# Fitting an antibody to the polar surface of a macro domain

How does an antibody grip a surface made largely of exposed backbone and charged side chains? Water already satisfies such groups, so each one that is buried needs a well-placed new partner. That was the problem posed by this site on a macro domain-containing protein from jawed vertebrates. Every structure and binding effect here came from computation, and none was measured.

The target sequence: DISSMNEKITYVKGDLFACPKTDSLAHCISEDCRMGAGIAVLFKKKFGGVQELLNQQKKSGEVAVLKRDGRYIYYLITKKRASHKPTYENLQKSLEAMKSHCLKNGVTDLSMPRQGNPGS

The starting antibody variable domains: VH: EVQLVQSGAEVKKPGESLKISCKGSGYTFTDYNIGWVRQMPGKGLEWMGIIYPRRSTTRYSPSFQGQVTISADKSISTAYLQWSSLKASDTAMYYCARSPLRNTYAYALGYWGQGTLVTVSS VL: QSVLTQPPSVSGAPGQRVTISCTGSSSNIDADEAVHWYQQLPGTAPKLLIYGDDERPSGVPDRFSGSKSGTSASLAITGLQSEDEADYYCQSFDGSSLGGVFGGGTKLTVL

Predicted starting complex, target first:
């Protein structure tokens, strides 16, 4: 039941990286994985893995995933290019994909930015 | 270090109730999932369900939903498996186990208790 | 409804390499889902051998390794020793039952 994951997500208004270091994390990016603005810059700096993400070949509405430090870092793919605007449909689809991955892998706590399109 | 100590073997009659325990030590009890596994005599392992004590949330295998209750008492770092009315087919070894990582692989079983043998016969 | 399929038994001589397969379906064991492996020595509780497809817990020798491809996972044991004689189980999440599932188990005999 993917909807049961909603209760496990914390939406952080301030410094996302002040959350427990064992929490899985999520944020939005484009298919080109540029991560050139917003919180995405911090994810790129902290976790790297741009080529690893590109190799996953994820499309808008999907999720790319890195495993770091015993947890998952989720990259919600909400638009084709960094310069495009995300749609709520692609955000909803990518969130569902993320929640499915969490369920399959027994993720118990996850933190993500509060705003609907930070870093996207 | 991390230890899970289960209550002792039980011999019961059909229709009786039973609650067996699994006490965790050497770690923060509320940070990890506890799972329960049944192994009938001469058979393989069967996943029964898990509890996440921090949120008091449970998930059961469909084969066990409504057949057993999984619970925990955080104040004494103890998880429980209980039956309201035992059947002869409940005769089995029952293991508890803690997940291997705090936040990932909740269904995996990293540290195992020694097992509790439950025998149900008339 | 999906069941993880393992061979009922495998055997090998000391020093050899053996593999144990674990075959699932699209509702379990896929690119997004981790597979875990357990060893159960006779008369003892199971022990986690591999988690997250290929991760070894502390204390597990590197002659044990895991891999996954498609809907199948494999446990490899190299340098086979008599104390490896045990039952081996794979485990994954199952989308049909929304919980963990074990394979049927594989008895390894060291000849």
């Amino acid at each position: 039941d993917i909807s049961s994951m909603n209760e496990k997500i914390t939406y952080v208004k301030g410094d996302l990286f002040a959350c427990p270091k064992t929490d899985s994390l999520a944020h939005c990016i484009s298919e080109d994985c540029r991560m050139g603005a917003g919180i995405a810059v911090l994810f790129k700096k902290k976790f790297g893995g741009v080529q690893e993400l590109l190799n996953q070949q994820k499309k808008s509405g999907e999720v790319a995933v890195l495993k770091r430090d015993g947890r998952y870092i989720y990259y919600l793919i909400t638009k084709k290019r960094a310069s495009h605007k995300p749609t709520y449909e692609n955000l909803q689809k990518s969130l569902e994909a993320m929640k499915s991955h969490c369920l399959k892998n027994g993720v118990t706590d996850l933190s993500m930015p509060r705003q609907g399109n930070p870093g996207s | 270090e991390v230890q899970l100590v289960q209550s002792g073997a039980e011999v019961k009659k059909p229709g009786e109730s039973l609650k067996i325990s699994c006490k965790g030590s050497g770690y923060t009890f509320t940070d990890y999932n506890i799972g329960w596994v049944r192994q009938m005599p001469g058979k393989g392992l069967e996943w029964m369900g898990i509890i996440y004590p921090r949120r008091s949330t449970t998930r059961y295998s469909p084969s066990f939903q409504g057949q057993v209750t999984i619970s925990a008492d955080k104040s004494i770092s103890t998880a429980y498996l209980q039956w309201s009315s035992l059947k002869a087919s409940d005769t089995a070894m029952y293991y508890c186990a803690r997940s291997p990582l705090r936040n990932t692989y909740a269904y995996a079983l990293g540290y195992w208790g020694q097992g509790t043998l439950v025998t149900v016969s008339s | 409804q999906s069941v993880l399929t393992q061979p009922p038994s495998v055997s090998g001589a000391p020093g050899q390499r053996v593999t144990i397969s674990c075959t699932g379906s699209s509702s379990n064991i896929d690119a997004d889902e981790a597979v875990h492996w357990y060893q159960q020595l006779p008369g003892t509780a199971p022990k986690l051998l591999i988690y997250g497809d290929d991760e070894r817990p502390s204390g597990v020798p590197d002659r044990f390794s895991g891999s996954k491809s498609g809907t199948s996972a494999s446990l490899a044991i190299t340098g086979l020793q008599s104390e490896d004689e045990a039952d081996y189980y794979c485990q994954s999440f199952d989308g049909s039952s929304l919980g963990g599932v074990f394979g049927g188990g594989t008895k390894l005999t060291v000849l």

Numbering is sequential along each chain, rather than by an antibody convention. At the start, the third heavy-chain binding loop, CDR-H3, lay along target N105 to D109, flanked by CDR-H2 and the light chain. Each round made one change to the current lead, the best design up to that point.

## The tip of CDR-H3

We begin with heavy-chain N103D, which was predicted to be severely damaging. The asparagine had hydrogen-bonded to the backbone of target T22, T108 and D109, whereas the variant could not be placed reliably. Aspartate has nearly the same shape, but its side chain is charged and cannot donate hydrogen bonds, which probably explained the loss.

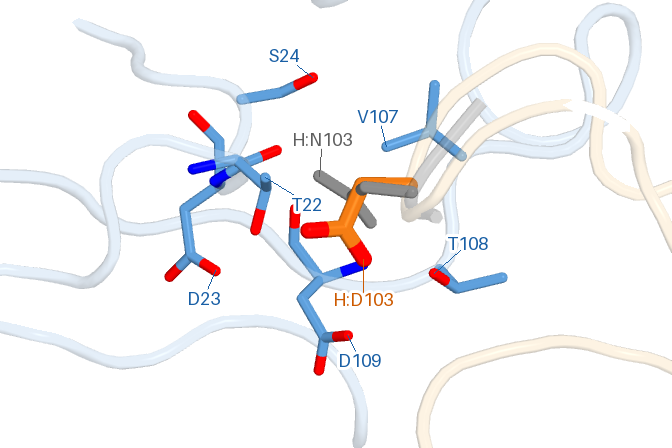
Heavy-chain N103D is laid onto the earlier pose, with the old side chain gray, the new one orange, and target T22, D23, S24, V107, T108 and D109 blue. Throughout, dashed lines are the polar contacts of just the one model drawn; the description keeps to bonds found in a majority of the models.

Next door, heavy-chain T104I greatly improved predicted binding and became the current lead. Threonine had hydrogen-bonded to the backbone of target G70 and touched Y72. Isoleucine gave up that bond but nestled against target K67, G70, R71 and Y72, while heavy-chain N103 gained a bond to the backbone of target S24. Even polar residues offer carbon surfaces, and these apparently suited a hydrophobic partner.

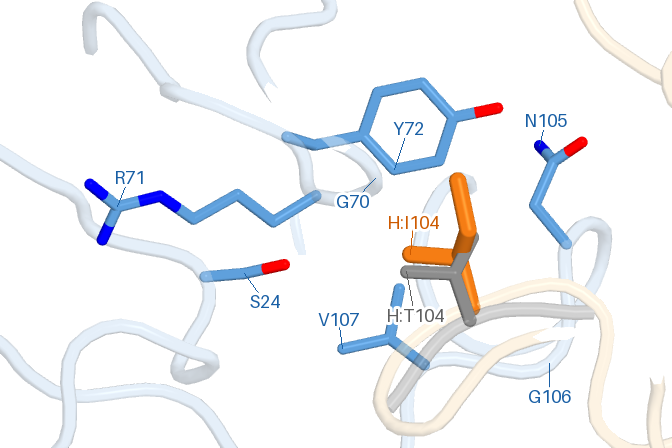
Heavy-chain T104I is shown with target residues including G70, R71 and Y72.

## The edge of CDR-H2

Heavy-chain T57E was predicted to be advantageous, and it too was carried forward. Threonine had made no consistent contact, but the longer glutamate formed a salt bridge with target K8. That attraction seemingly outweighed repulsion from target E7 nearby.

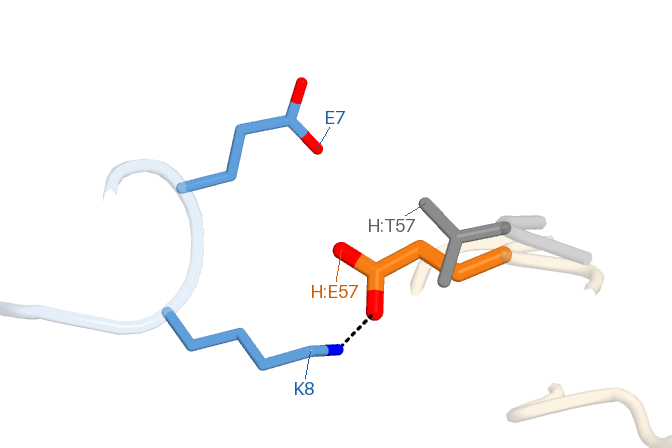
Heavy-chain T57E is shown beside target E7 and K8.

## CDR-L2 and the body of CDR-H3

With light-chain G52K, predicted binding was sharply reduced. Glycine had only grazed target K67, and the lysine variant yielded no trustworthy complex. Either charge repulsion or crowding could have been responsible.

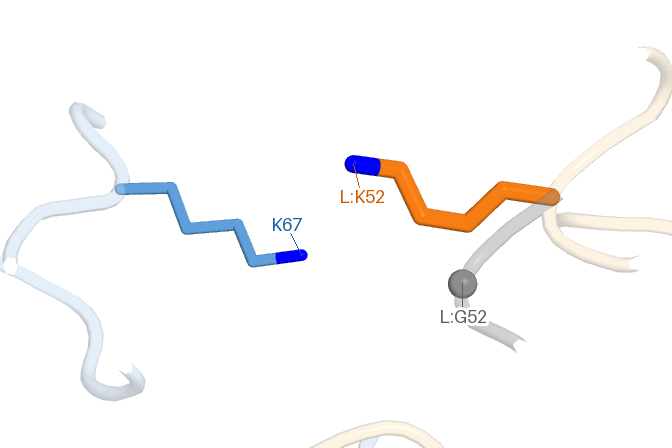
Light-chain G52K is shown beside target K67.

Light-chain G52R also made the antibody far less likely to bind, by the model. Another long, positive side chain replaced glycine's glancing contact with target K67, and again no dependable arrangement emerged.

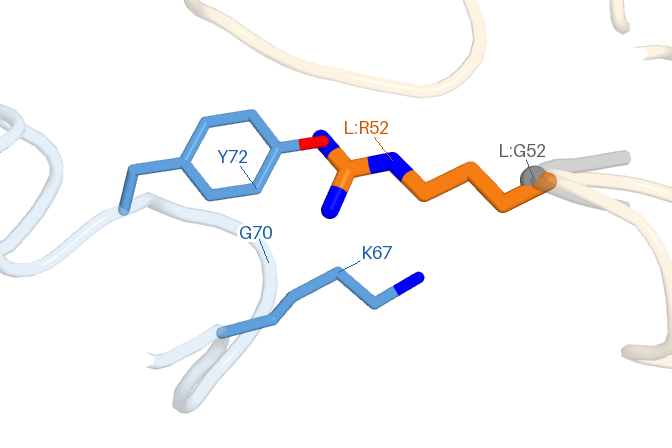
Light-chain G52R is laid onto the earlier pose near target K67, G70 and Y72.

Heavy-chain Y107W was predicted to be tolerated, leaving the current lead in place. Tyrosine had rested on target K104, N105 and G106 and hydrogen-bonded to the K104 backbone. Tryptophan kept the G106 contact and bonded to the backbone of target L103 instead, so one large aromatic seemed able to replace another.

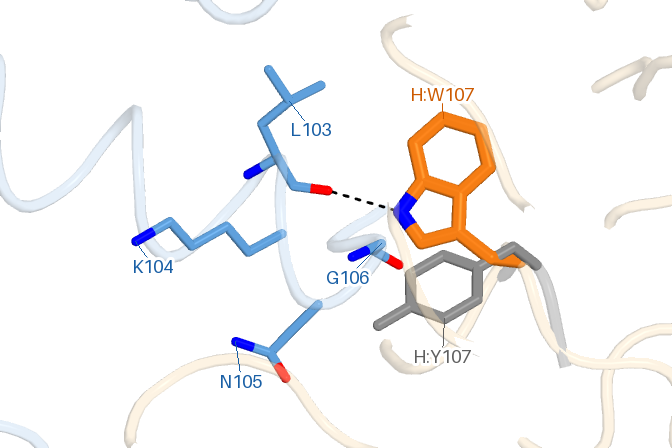
Heavy-chain Y107W is shown with target L103, K104, N105 and G106.

The next round, heavy-chain I104F, was expected to reduce affinity greatly. Phenylalanine retained isoleucine's neighbours and added target V107. However, hydrogen bonds disappeared between heavy-chain N103 and target S24, and between light-chain A34 and target N105. The ring may have been too bulky, gaining local contact at the expense of the wider fit.

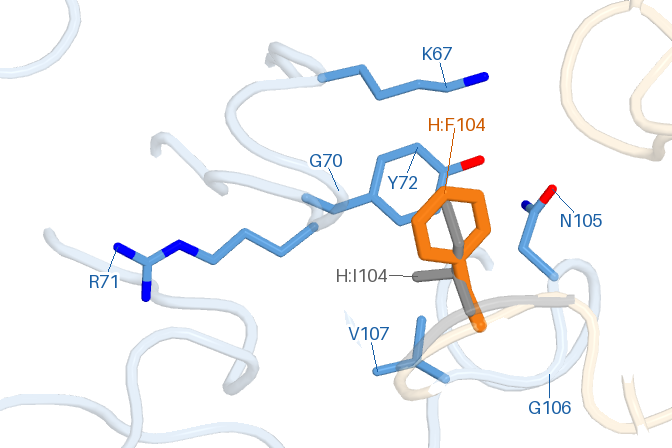
Heavy-chain I104F is shown with target residues including K67, G70, R71, Y72 and V107.

Heavy-chain A106L reduced predicted binding. Leucine preserved alanine's packing and backbone hydrogen bond with target G106 and also reached T108. Meanwhile, heavy-chain Y52 lost its hold on target T108 and D109, suggesting that the larger side chain displaced a useful neighbour.

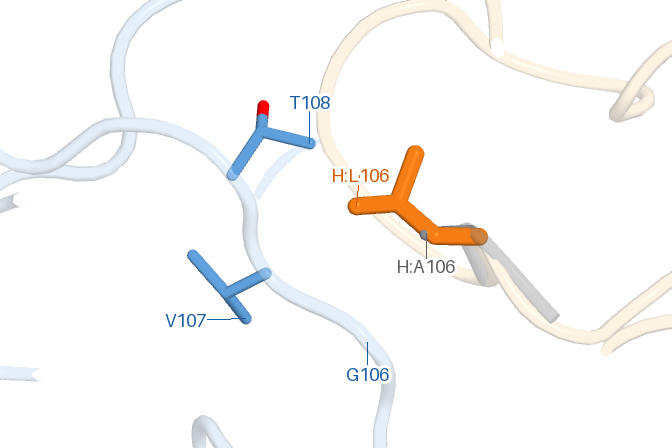
Heavy-chain A106L is shown with target G106, V107 and T108.

What about light-chain G52E? It was predicted to be severely damaging. Although glutamate could in principle pair with target K67, which glycine had brushed, no credible complex resulted. Both charges had now failed, pointing to limited space or a backbone shape that needed glycine.

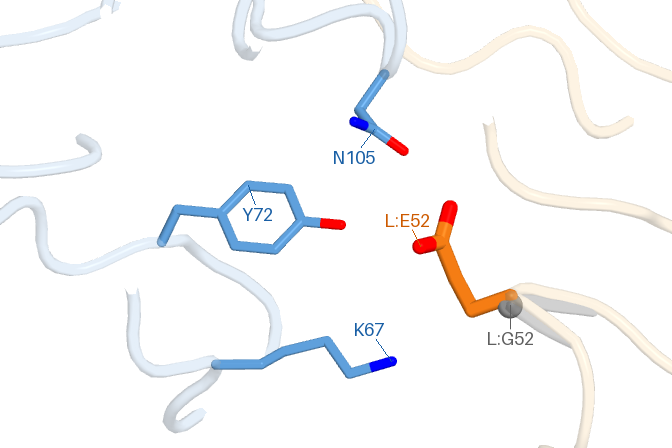
Light-chain G52E is laid onto the earlier pose near target K67, Y72 and N105.

By the model, heavy-chain Y107V was much less likely to bind. Tyrosine had covered target K104 to G106, but the valine variant's placement was too uncertain to assign contacts. Since tryptophan had been tolerated, valine probably lacked the necessary reach and broad surface.

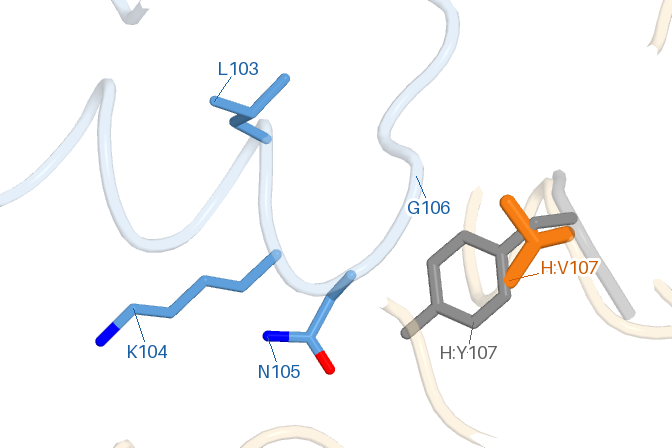
Heavy-chain Y107V is laid onto the earlier pose beside target L103 to G106.

## Across CDR-H2 and CDR-H3

Heavy-chain Y52A greatly reduced predicted binding. Tyrosine had leaned on target T108 and hydrogen-bonded to D109, while alanine made no lasting contact. Heavy-chain R55 also lost its salt bridge to target D109, so the ring may have helped organize this corner.

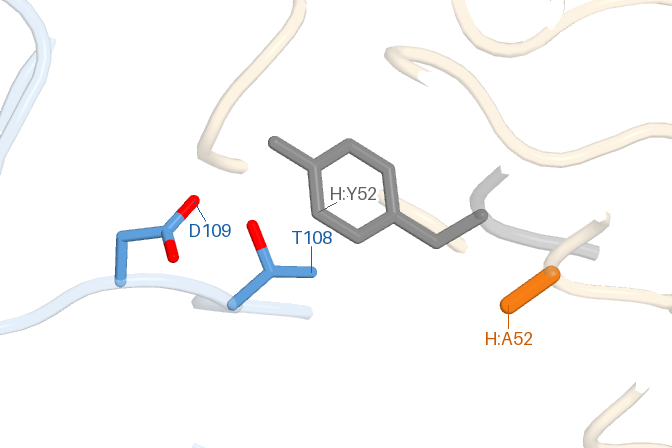
Heavy-chain Y52A is shown with target T108 and D109.

Heavy-chain Y105G was expected to lower affinity steeply. Tyrosine had hydrogen-bonded to target K67, and its backbone had paired with that of target N105 and G106. Glycine merely skimmed N105. Notice that removing a side chain cost backbone bonds too, perhaps because the loop became more flexible.

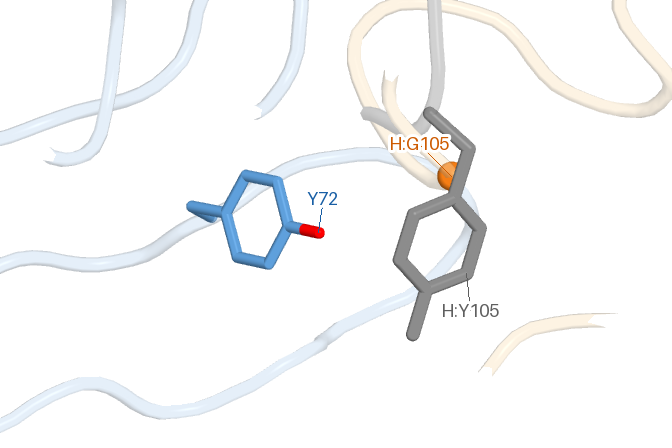
Heavy-chain Y105G is shown near target Y72, with the old antibody laid onto the new pose.

Heavy-chain R59H was predicted to be highly damaging. Arginine had hydrogen-bonded to target S4, whereas the shorter histidine found no stable partner. Heavy-chain N33 also lost its bond to target T108, though these contacts did not fully explain so large an effect.

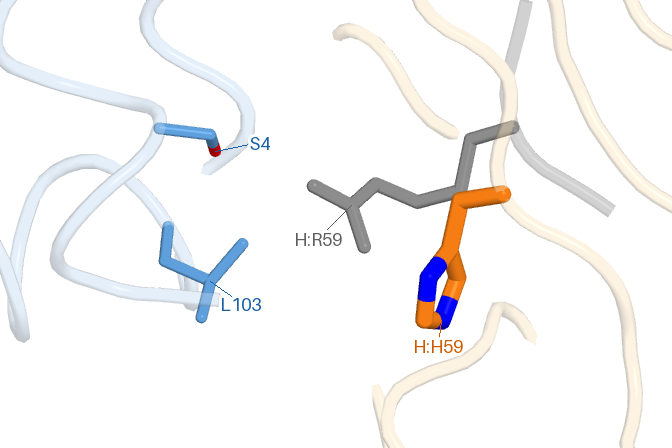
Heavy-chain R59H is shown with target S4 and L103.

## The CDR-L1 rim

Light-chain E33T was expected to enhance affinity and became the current lead. Glutamate had lain against target K104 without a salt bridge, and threonine only lightly touched K104 and N105. Elsewhere, target T108 traded a hydrogen bond with heavy-chain N33 for one with heavy-chain N103. The contacts offered no clear reason for the gain.

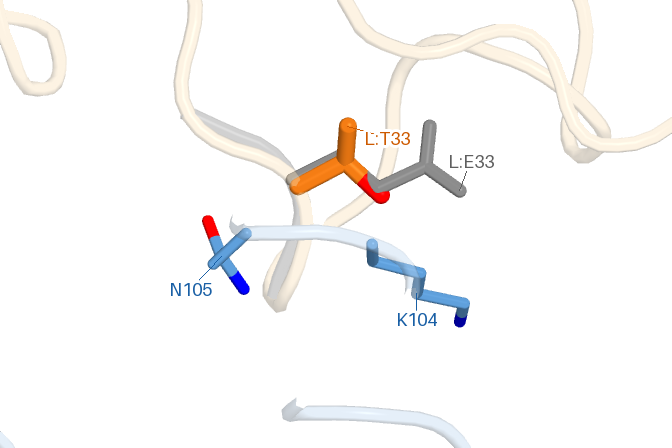
Light-chain E33T is shown beside target K104 and N105.

## The whole interface

The best design combined heavy-chain T104I and T57E with light-chain E33T, and its predicted binding was greatly improved over the start.

Its sequence: VH: EVQLVQSGAEVKKPGESLKISCKGSGYTFTDYNIGWVRQMPGKGLEWMGIIYPRRSETRYSPSFQGQVTISADKSISTAYLQWSSLKASDTAMYYCARSPLRNIYAYALGYWGQGTLVTVSS VL: QSVLTQPPSVSGAPGQRVTISCTGSSSNIDADTAVHWYQQLPGTAPKLLIYGDDERPSGVPDRFSGSKSGTSASLAITGLQSEDEADYYCQSFDGSSLGGVFGGGTKLTVL

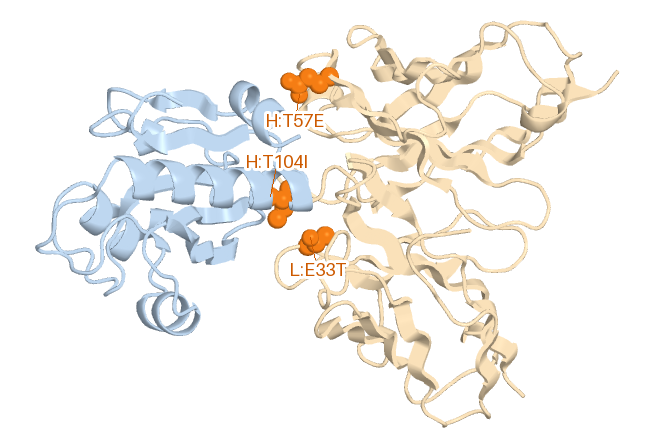
The final complex is shown with the target pale blue, the antibody pale orange and the changed side chains as orange spheres.

So what did this target want? At the centre, the predictions favored a CDR-H3 that satisfied exposed target backbone, using a neutral amide at heavy-chain 103 and the backbone of heavy-chain Y105 and A106. Alongside, they preferred a medium-sized hydrophobic side chain at heavy-chain 104, a small one at 106 and a large aromatic at 107.

Around that centre, they favored heavy-chain Y52 against target T108 and D109, heavy-chain E57 facing target K8, heavy-chain R59 reaching target S4, and threonine over glutamate at light-chain 33. They argued against aspartate at heavy-chain 103, excess bulk at heavy-chain 104 or 106, shrinking the contacting tyrosines, and replacing light-chain G52 with a long side chain of either charge.